Scientist: The target is a bacterial CpsD/CapB family tyrosine-protein kinase.

Target sequence: MFKRKEQNITTTAPIDLTTINEPTSVITEQIKTIRTNINFAATDKNLRTLMVTSAMMGEGKSTVSGNLAVEYAKEGMQVLLVDADLRRPTIHKTFGLENHKGLSSWLANQMDNVNDAIHPVIGNLFVMTSGPKPPNPVELLGSNKMTEFLTSATRKLDLVIVDAPPILPVTDSQLLANKVDGTVLVVRQG

Starting minibinder sequence: MIIVFFNNKVFIFLDEEELSKYDKEELKKIVRKALKKFRKDFSELPDSNIKIYSTDSKSLEEFLR

Predicted structure:
């Protein structure tokens, strides 16, 4: 029996899934425009992995990654949203999921079955939570096992979106950039 | 502002308010500074590989061309 049930862990989720809650809003239309333009830019190439990061903390990367994942899933794609911000994870809170096992657990060889960390949440959207905070996030994200995980996921799913830590404070996202097909950088300008 | 790196190209998405605040050269400098931290080889991309789009447009049109 999975721990997942009807409950949200908390009412203080850090991001708003505006594409679900306010489908006709300006923000939702902006997310749809971004998705459409990414798809157009990728018509000649297979875009299977997309990292979302930001320059600094608090610039909206998780809001963009979560809402973009929802929009791709609404388009009919099988989408996995991976919380790779192992230092300050937020995705499990947004989707009301337990975070006792996740990406960190898998990468550290603390799980037998990766599917125990992957949760169906909305239609075609699946979420892999970050897991407990590891002592060595950079090493885990830069590891061969991370590469193997992404490769395996893209064989089973249409798109993997990786929510990554900000690029200026730490090097985690720099290592992930070499493992993905494309990168979305969120920058707040005031 | 949303910046997408794909296929050795950079795509910049701005809303109308942001687009009115910056000229083309300022935007390219901001992008190159951010890219230098991220991937050094991207900081040397030619200007022709940097595309700027409005998130308020339904069509894929480059606003600076």
């Amino acid at each position: 029996m999975f721990k997942r049930k009807e409950q949200n862990i908390t009412t203080t989720a850090p991001i708003d899934l505006t594409t679900i809650n306010e489908p006709t809003s300006v923000i939702t239309e902006q997310i749809k425009t971004i998705r459409t333009n990414i798809n157009f830019a990728a018509t000649d190439k297979n875009l299977r992995t997309l990292m979302v990061t930001s320059a600094m903390m608090g610039e909206g990367k998780s809001t963009v990654s979560g809402n973009l994942a929802v929009e791709y899933a609404k388009e009919g794609m099988q989408v996995l949203l991976v919380d790779a911000d192992l230092r300050r994870p937020t995705i499990h809170k947004t989707f009301g999921l337990e975070n006792h096992k996740g990406l960190s657990s898998w990468l550290a060889n603390q799980m037998d079955n990766v599917n125990d960390a992957i949760h169906p949440v909305i239609g075609n959207l699946f979420v892999m939570t970050s897991g407990p905070k590891p002592p060595n996030p950079v090493e885990l994200l830069g590891s061969n096992k991370m590469t193997e995980f992404l490769t395996s996921a893209t064989r089973k799913l249409d798109l993997v979106i990786v929510d990554a830590p900000p690029i200026l404070p730490v090097t985690d996202s720099q290592l992930l950039a070499n493992k993905v097909d494309g990168t979305v950088l969120v920058v707040r300008q005031g | 502002m949303i910046i997408v790196f794909f296929n050795n190209k950079v795509f910049i998405f701005l809303d109308e308010e942001e687009l009115s605040k910056y000229d083309k050269e300022e935007l390219k400098k901001i992008v190159r500074k951010a890219l230098k931290k991220f991937r050094k080889d991207f900081s040397e991309l030619p200007d022709s590989n940097i595309k700027i789009y409005s998130t308020d447009s339904k069509s894929l049109e480059e606003f600076l061309r």

Colleague: Every structure and binding outcome here comes from computation rather than experiment.

Scientist: What does F38L/S54G do to the starting binder?

Colleague: The modelled interaction gets stronger, and this mutant becomes the parent sequence. The starting binder could not be placed reliably on the target. Now L38, in the binder's second helix, rests against target I167, A177 and T183, while G54, in its third strand, makes no lasting contact. Leucine may fit that largely nonpolar patch better than a bulky ring, but the two replacements cannot be judged separately.

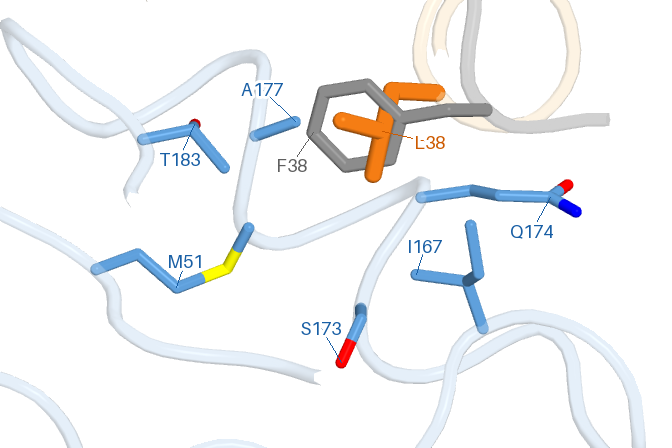
F38L near target I167, A177 and T183, with the old side chain gray, the new one orange and target residues blue. Only one of the repeated predictions is pictured each time, with dashes for its possible hydrogen bonds; the discussion ignores those that don't recur across predictions.

Scientist: How does A34G/T55L/E61A fare on top of that?

Colleague: It is predicted to bind better, so all three carry forward. Binder loop residue 55 lies against target Q30 both before and after. Position 34, in the second helix, goes from grazing target I167 and L185 to grazing only I167, and position 61, in the fourth helix, has no stable contact either way. Elsewhere, binder M1 gains contact with target Q189, and binder N7 forms a hydrogen bond to target D44. The binder may be settling differently, though no single replacement can take the credit.

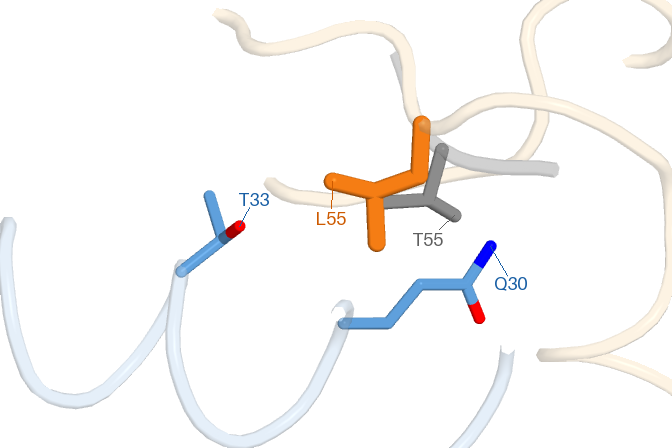
T55L beside target Q30 and T33.

Scientist: And I2F/I3L/S59L?

Colleague: Predicted binding is far worse, and the parent sequence stays. In the binder's first strand, I2 nestled against target I34 and V64, while I3 both touched target L185 and shared a backbone hydrogen bond with it. S59, in the fourth helix, met target V26 and I27. The mutant has no dependable placement at all. Perhaps the strand needs particular side-chain shapes as well as hydrophobicity, although the larger residue at 59 could also be responsible.

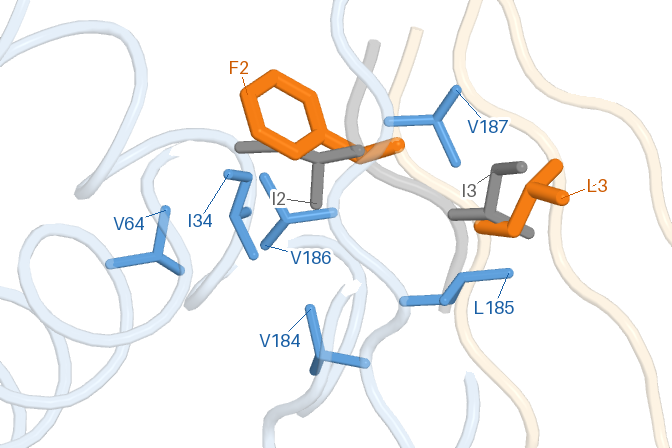
I2F and I3L with target I34, V64 and V184 through V187.

Scientist: What about F11Q alone?

Colleague: This mutant is predicted to bind better and becomes the parent sequence. F11, in the binder's second strand, leaned on target A41. Q11 instead lies against target N37 and hydrogen-bonds to its backbone, which a phenyl ring cannot do. That plausibly explains the gain, although other contacts shift too: binder L55 picks up target T33, binder I2 loses target I34, and binder Y53 loses its hydrogen bond to target N37.

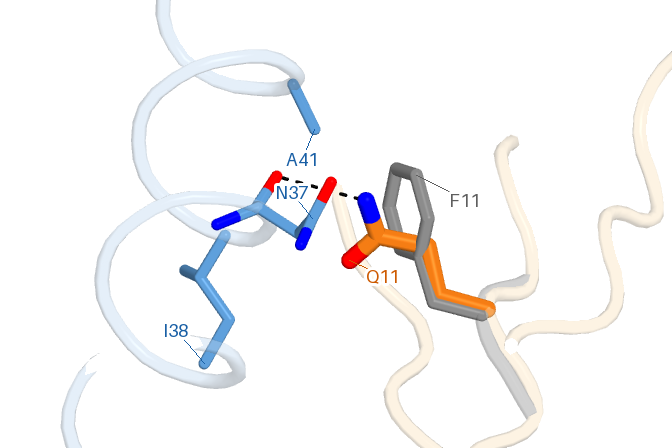
F11Q near target N37, I38 and A41.

Scientist: What happens with I2M/S57N?

Colleague: The modelled interaction gets much weaker, so neither is kept. The binder adopts a different pose, with residue 2 touching target V186 instead of V64. Its loop residue 57 loses a faint contact with target V26 and Q30. Both mutants that replace I2 fare badly, suggesting that branched, strand-favoring isoleucine matters, but neither changes it alone.

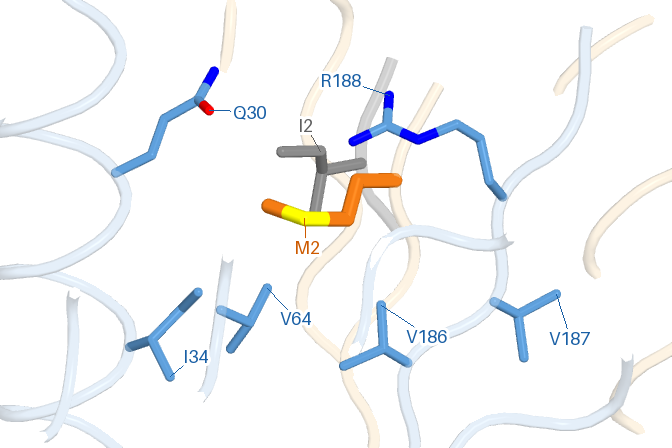
I2M with target V64 and V186 among the residues drawn, and the old binder overlaid on the new pose.

Scientist: Does N7W/F63M change anything?

Colleague: Predicted binding stays about the same, and the parent sequence is retained. Binder loop residue N7 hydrogen-bonded to target D44 and the A41 backbone and touched target K45. Tryptophan offers packing instead, against target A42, K45 and L47. In the binder's fourth helix, F63 met target I27, T63 and N67, whereas methionine meets I27 and I31. Binder F5 and K9 gain contacts while F6 loses some, so gains and losses may cancel.

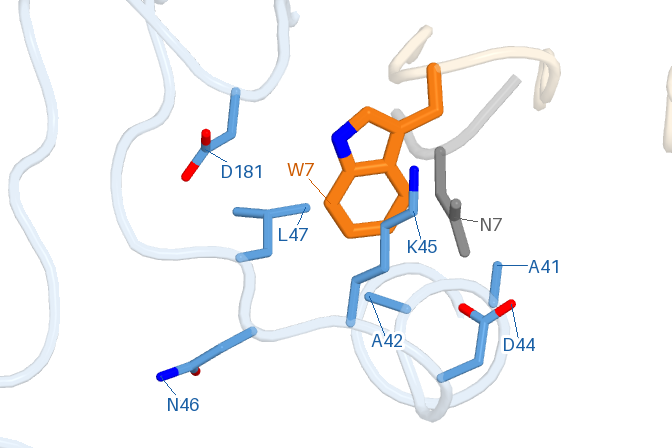
N7W beside target A41, A42, D44, K45 and L47.

Scientist: How about K21R/I50F/S57G?

Colleague: The modelled interaction strengthens, making this the new parent sequence. Residue 21, in the binder's first helix, brushed target Q189 and now brushes G190 too. Residue 50, in the third strand, has no stable contact in either form, and loop residue 57 still skims target V26 and Q30. The clearer gains lie elsewhere, with binder F5 reaching target T183 and binder L55 reaching target I34. Glycine's backbone freedom might help the loop settle, but this mutant cannot establish that.

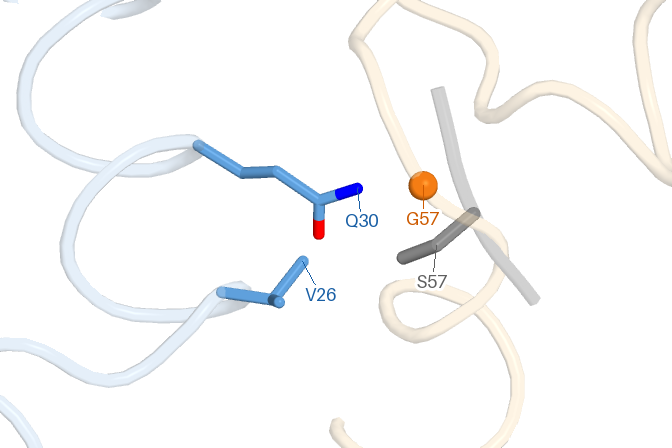
S57G near target V26 and Q30.

Scientist: What comes of V4T/S20K/K37H?

Colleague: It is predicted to bind worse and is set aside. Residue 4, in the binder's first strand, still meets target I38 and V184, but threonine brings a hydroxyl to that greasy site, which may be costly. Residue 20, in the first helix, has no lasting contact either way. In the second helix, K37 lay against target L168, whereas histidine only grazes target Q174. Binder R39 also loses its hydrogen bond to the target's A177 backbone.

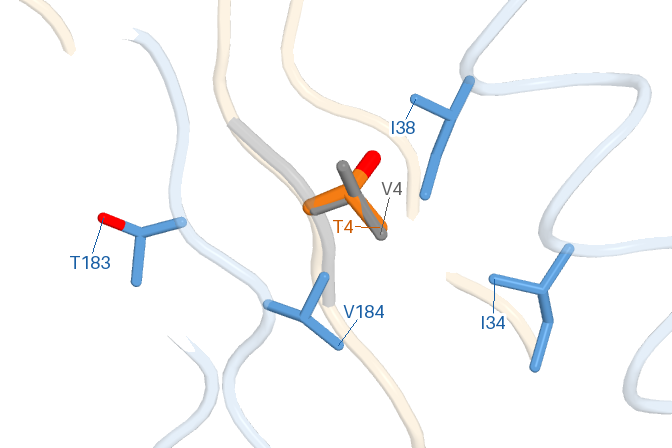
V4T with target I34, I38, T183 and V184.

Scientist: And K37H/D56A?

Colleague: The modelled interaction is essentially unchanged, so the parent sequence stands. Histidine again exchanges target L168 for a glancing contact with Q174. Binder loop residue 56 hydrogen-bonds to target Q30 through its backbone, which alanine preserves, and binder S59 gains contact with target I27. K37H thus appears tolerable in this pairing, where binder R39 keeps its hydrogen bond.

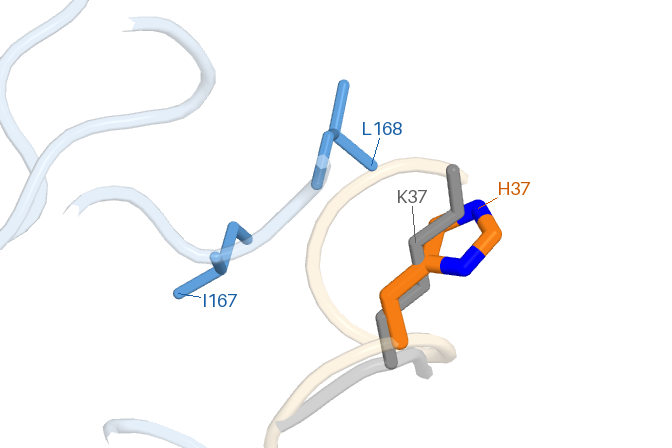
K37H near target I167 and L168.

Scientist: What does F63Y do?

Colleague: It weakens the modelled interaction, and phenylalanine stays. In the current parent sequence, F63 sits among target I27, I31, T63 and N67, but tyrosine holds no stable contact. The site may lack room or a partner for the added hydroxyl, whereas nonpolar methionine was tolerated alongside N7W. Farther off, binder K37 gains target I167, and binder R39 loses its bond to target A177.

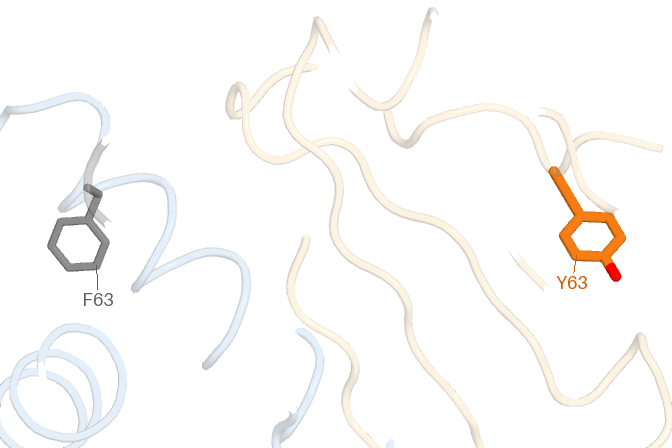
F63Y with the old binder overlaid on the new pose and no target residue close enough to draw.

Scientist: How does L55R turn out?

Colleague: The mutant is predicted to bind worse and is dropped. Leucine in this binder loop lay across target Q30, T33 and I34. Arginine instead touches target V26 and makes a backbone hydrogen bond to target T33, which binder F13 now also contacts. These additions apparently do not repay the loss of compact hydrophobic packing along the target helix.

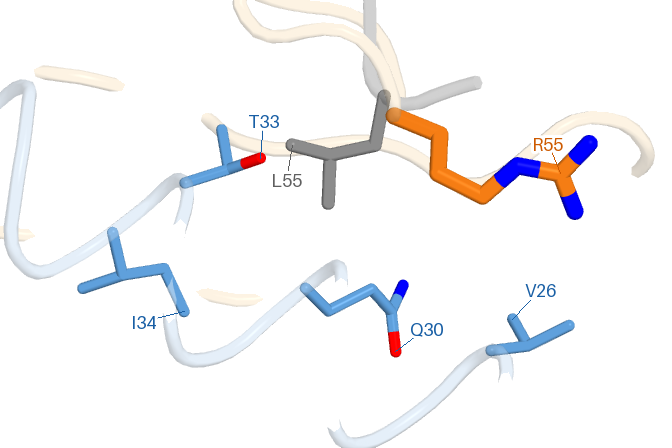
L55R beside target V26, Q30, T33 and I34.

Scientist: What about G57S, which restores the starting residue?

Colleague: Predicted binding gets worse, so glycine remains. Binder G57 skimmed target V26 and Q30, while serine skims only Q30, and binder S59 gains target I27. Such small shifts do not explain the result. This reversal does isolate a benefit of glycine, possibly because it permits a loop shape that serine resists.

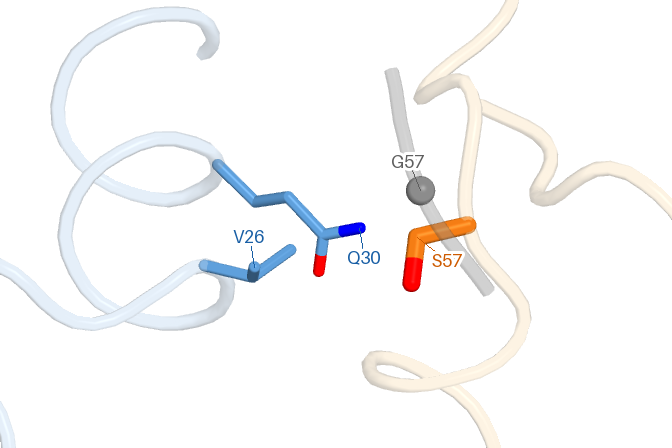
G57S near target V26 and Q30.

Scientist: And F6L/K40L?

Colleague: The modelled interaction weakens, leaving the parent sequence in place. F6, in the binder's first strand, spanned target A41, A42, K45, N46, L47, D181 and G182, and leucine no longer reaches K45 or N46. Residue 40, in the third helix, goes from no stable contact to touching target A177. Binder K37 and R39 gain some packing, but the bonds from binder N7 to target D44 and binder R39 to target A177 disappear, as does binder F5's packing against target T183. Leucine may be too small for the broad site around position 6, though K40L could share the blame.

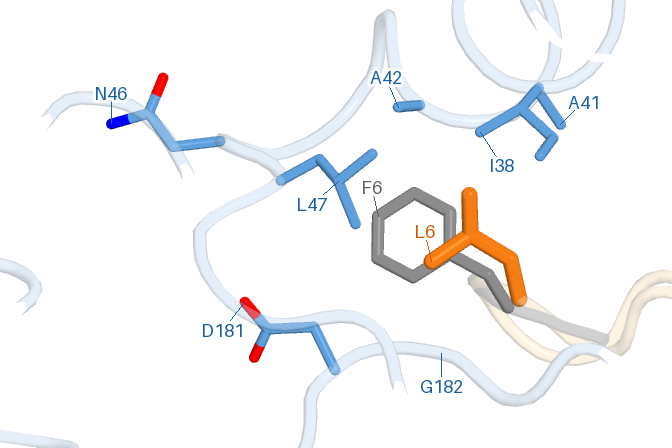
F6L with target A41, A42, N46, L47, D181 and G182.

Scientist: What happens with K37H/K40L?

Colleague: This pair is expected to bind worse and is not kept. Binder H37 retains target L168 and adds I167 and a backbone hydrogen bond to Q174, while binder L40 newly touches target A177. However, binder R39 loses both its packing and its hydrogen bond at A177. L40 may displace it, so new contacts could come at the price of a more useful one.

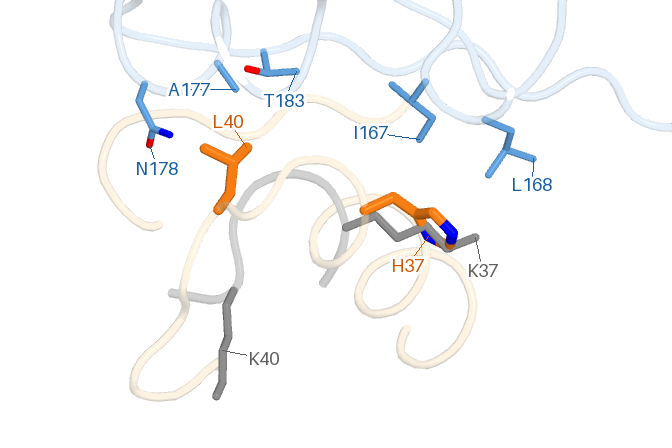
K37H and K40L near target I167, L168 and A177.

Scientist: How does V4T/K37H compare with the parent sequence?

Colleague: Its modelled interaction is weaker, so nothing carries forward. Binder T4 keeps valine's contacts with target I38 and V184, and binder H37 trades target L168 for a backbone hydrogen bond to Q174. Binder F6 gains target I38 but loses K45 and D181, binder L55 adds a backbone bond to target Q30, and binder R39's bond breaks again. Since K37H was tolerated with D56A, suspicion falls on the polar threonine, without proof.

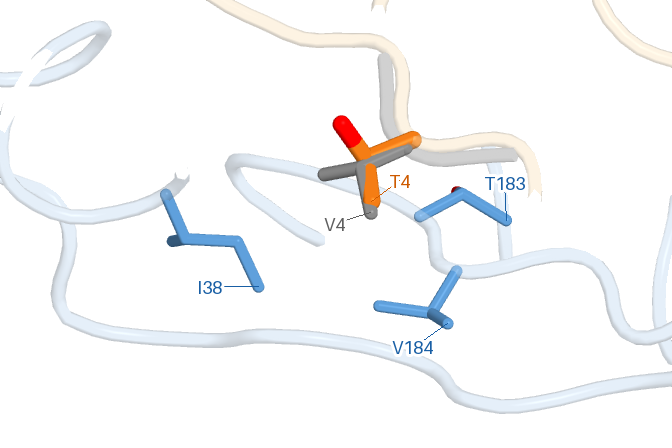
V4T beside target I38, T183 and V184.

Scientist: What about V4T/F6L/R39G?

Colleague: It is predicted to bind worse, and the parent sequence holds. Binder residue 4 keeps target I38 but loses V184. Residue 6 gains target I38 while giving up K45, N46, L47 and D181. In the binder's loop, G39 merely grazes target Q174, where arginine had touched and hydrogen-bonded to A177. Binder F5's packing against target T183 and binder N7's bond to target D44 also go. Any of the three replacements could contribute.

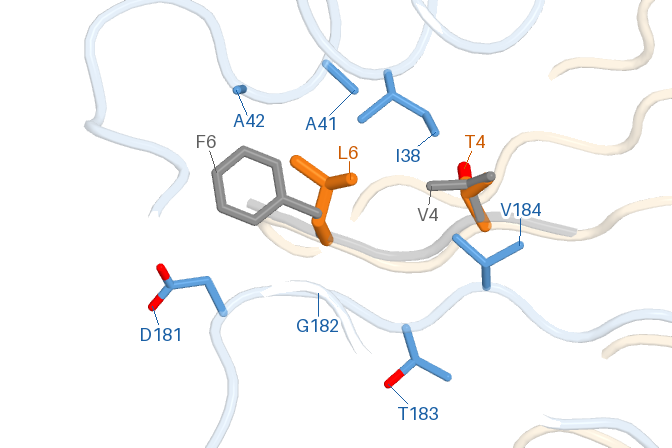
F6L and V4T with target I38, A41, A42 and D181 through V184.

Scientist: And K37Y?

Colleague: The modelled interaction gets weaker, so lysine stays. Tyrosine keeps the contact with target L168 and adds I167 and a backbone hydrogen bond to Q174. Yet binder R39 lets go of target A177, and binder K9 loses target A41. The ring may shift the end of the binder's helix at R39's expense. That would fit the histidine mutants, which were predicted to bind worse only when R39's bond was lost.

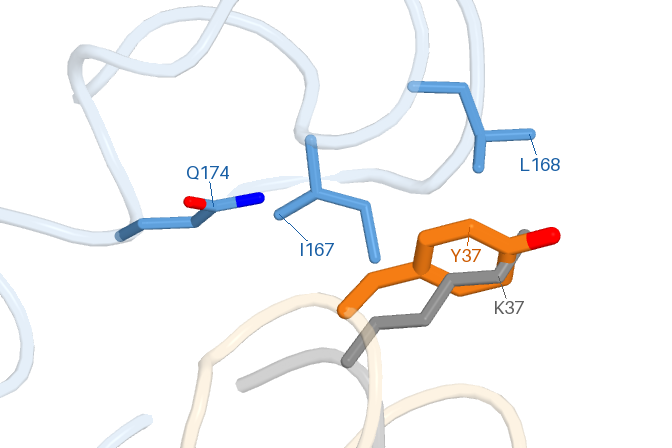
K37Y near target I167, L168 and Q174.

Scientist: What does Y22Q/R65P do?

Colleague: Predicted binding becomes far worse, and neither replacement is kept. Binder loop residues Y22 and R65 only brushed target Q189 and R188, respectively, and their replacements make no stable contact. Binder L55 also loses target T33. These modest changes do not account for so large a drop.

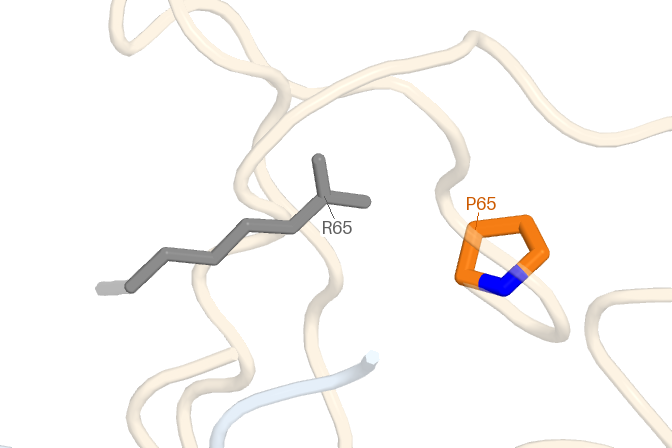
R65P with the old binder overlaid on the new pose and no target residue near enough to show.

Scientist: Which sequence comes out best overall?

Colleague: The one carrying F11Q/K21R/A34G/F38L/I50F/S54G/T55L/S57G/E61A. It is predicted to bind far better than the start, with a confidently modelled interface.

Final sequence: MIIVFFNNKVQIFLDEEELSRYDKEELKKIVRKGLKKLRKDFSELPDSNFKIYGLDGKSLAEFLR

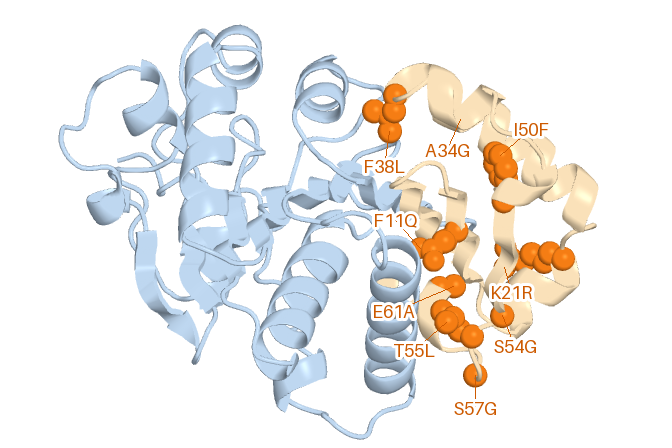
The whole final complex, with the target pale blue, the binder pale orange and side chains that differ from the start as orange spheres.

Scientist: So what does this target want from a binder?

Colleague: The predictions favor a first strand that pairs with the target's own, with backbone hydrogen bonds from binder M1, I3 and F5 to target V187, L185 and T183. Along that binder strand, they favor branched hydrophobic residues at 2 to 4 and a broad aromatic ring at 6, although those preferences come from combined replacements. Nearby, binder Q11 supplies an amide for the target's N37 backbone, and binder N7 bonds to target A41 and D44, though packing may substitute there.

Against the target's helices, the favored binder has leucine at 55, flexible glycine at 57 and a nonpolar residue such as phenylalanine at 63. At another patch, binder L38 rests against target I167 and Q174, and binder R39 holds the target's A177 backbone.

The predictions argue against arginine at binder position 55, serine at 57, tyrosine at 37 or 63, and probably a hydroxyl at 4. They also favor keeping binder Y22 and R65, and avoiding extra packing at 37 or 40 when it costs R39 its hydrogen bond.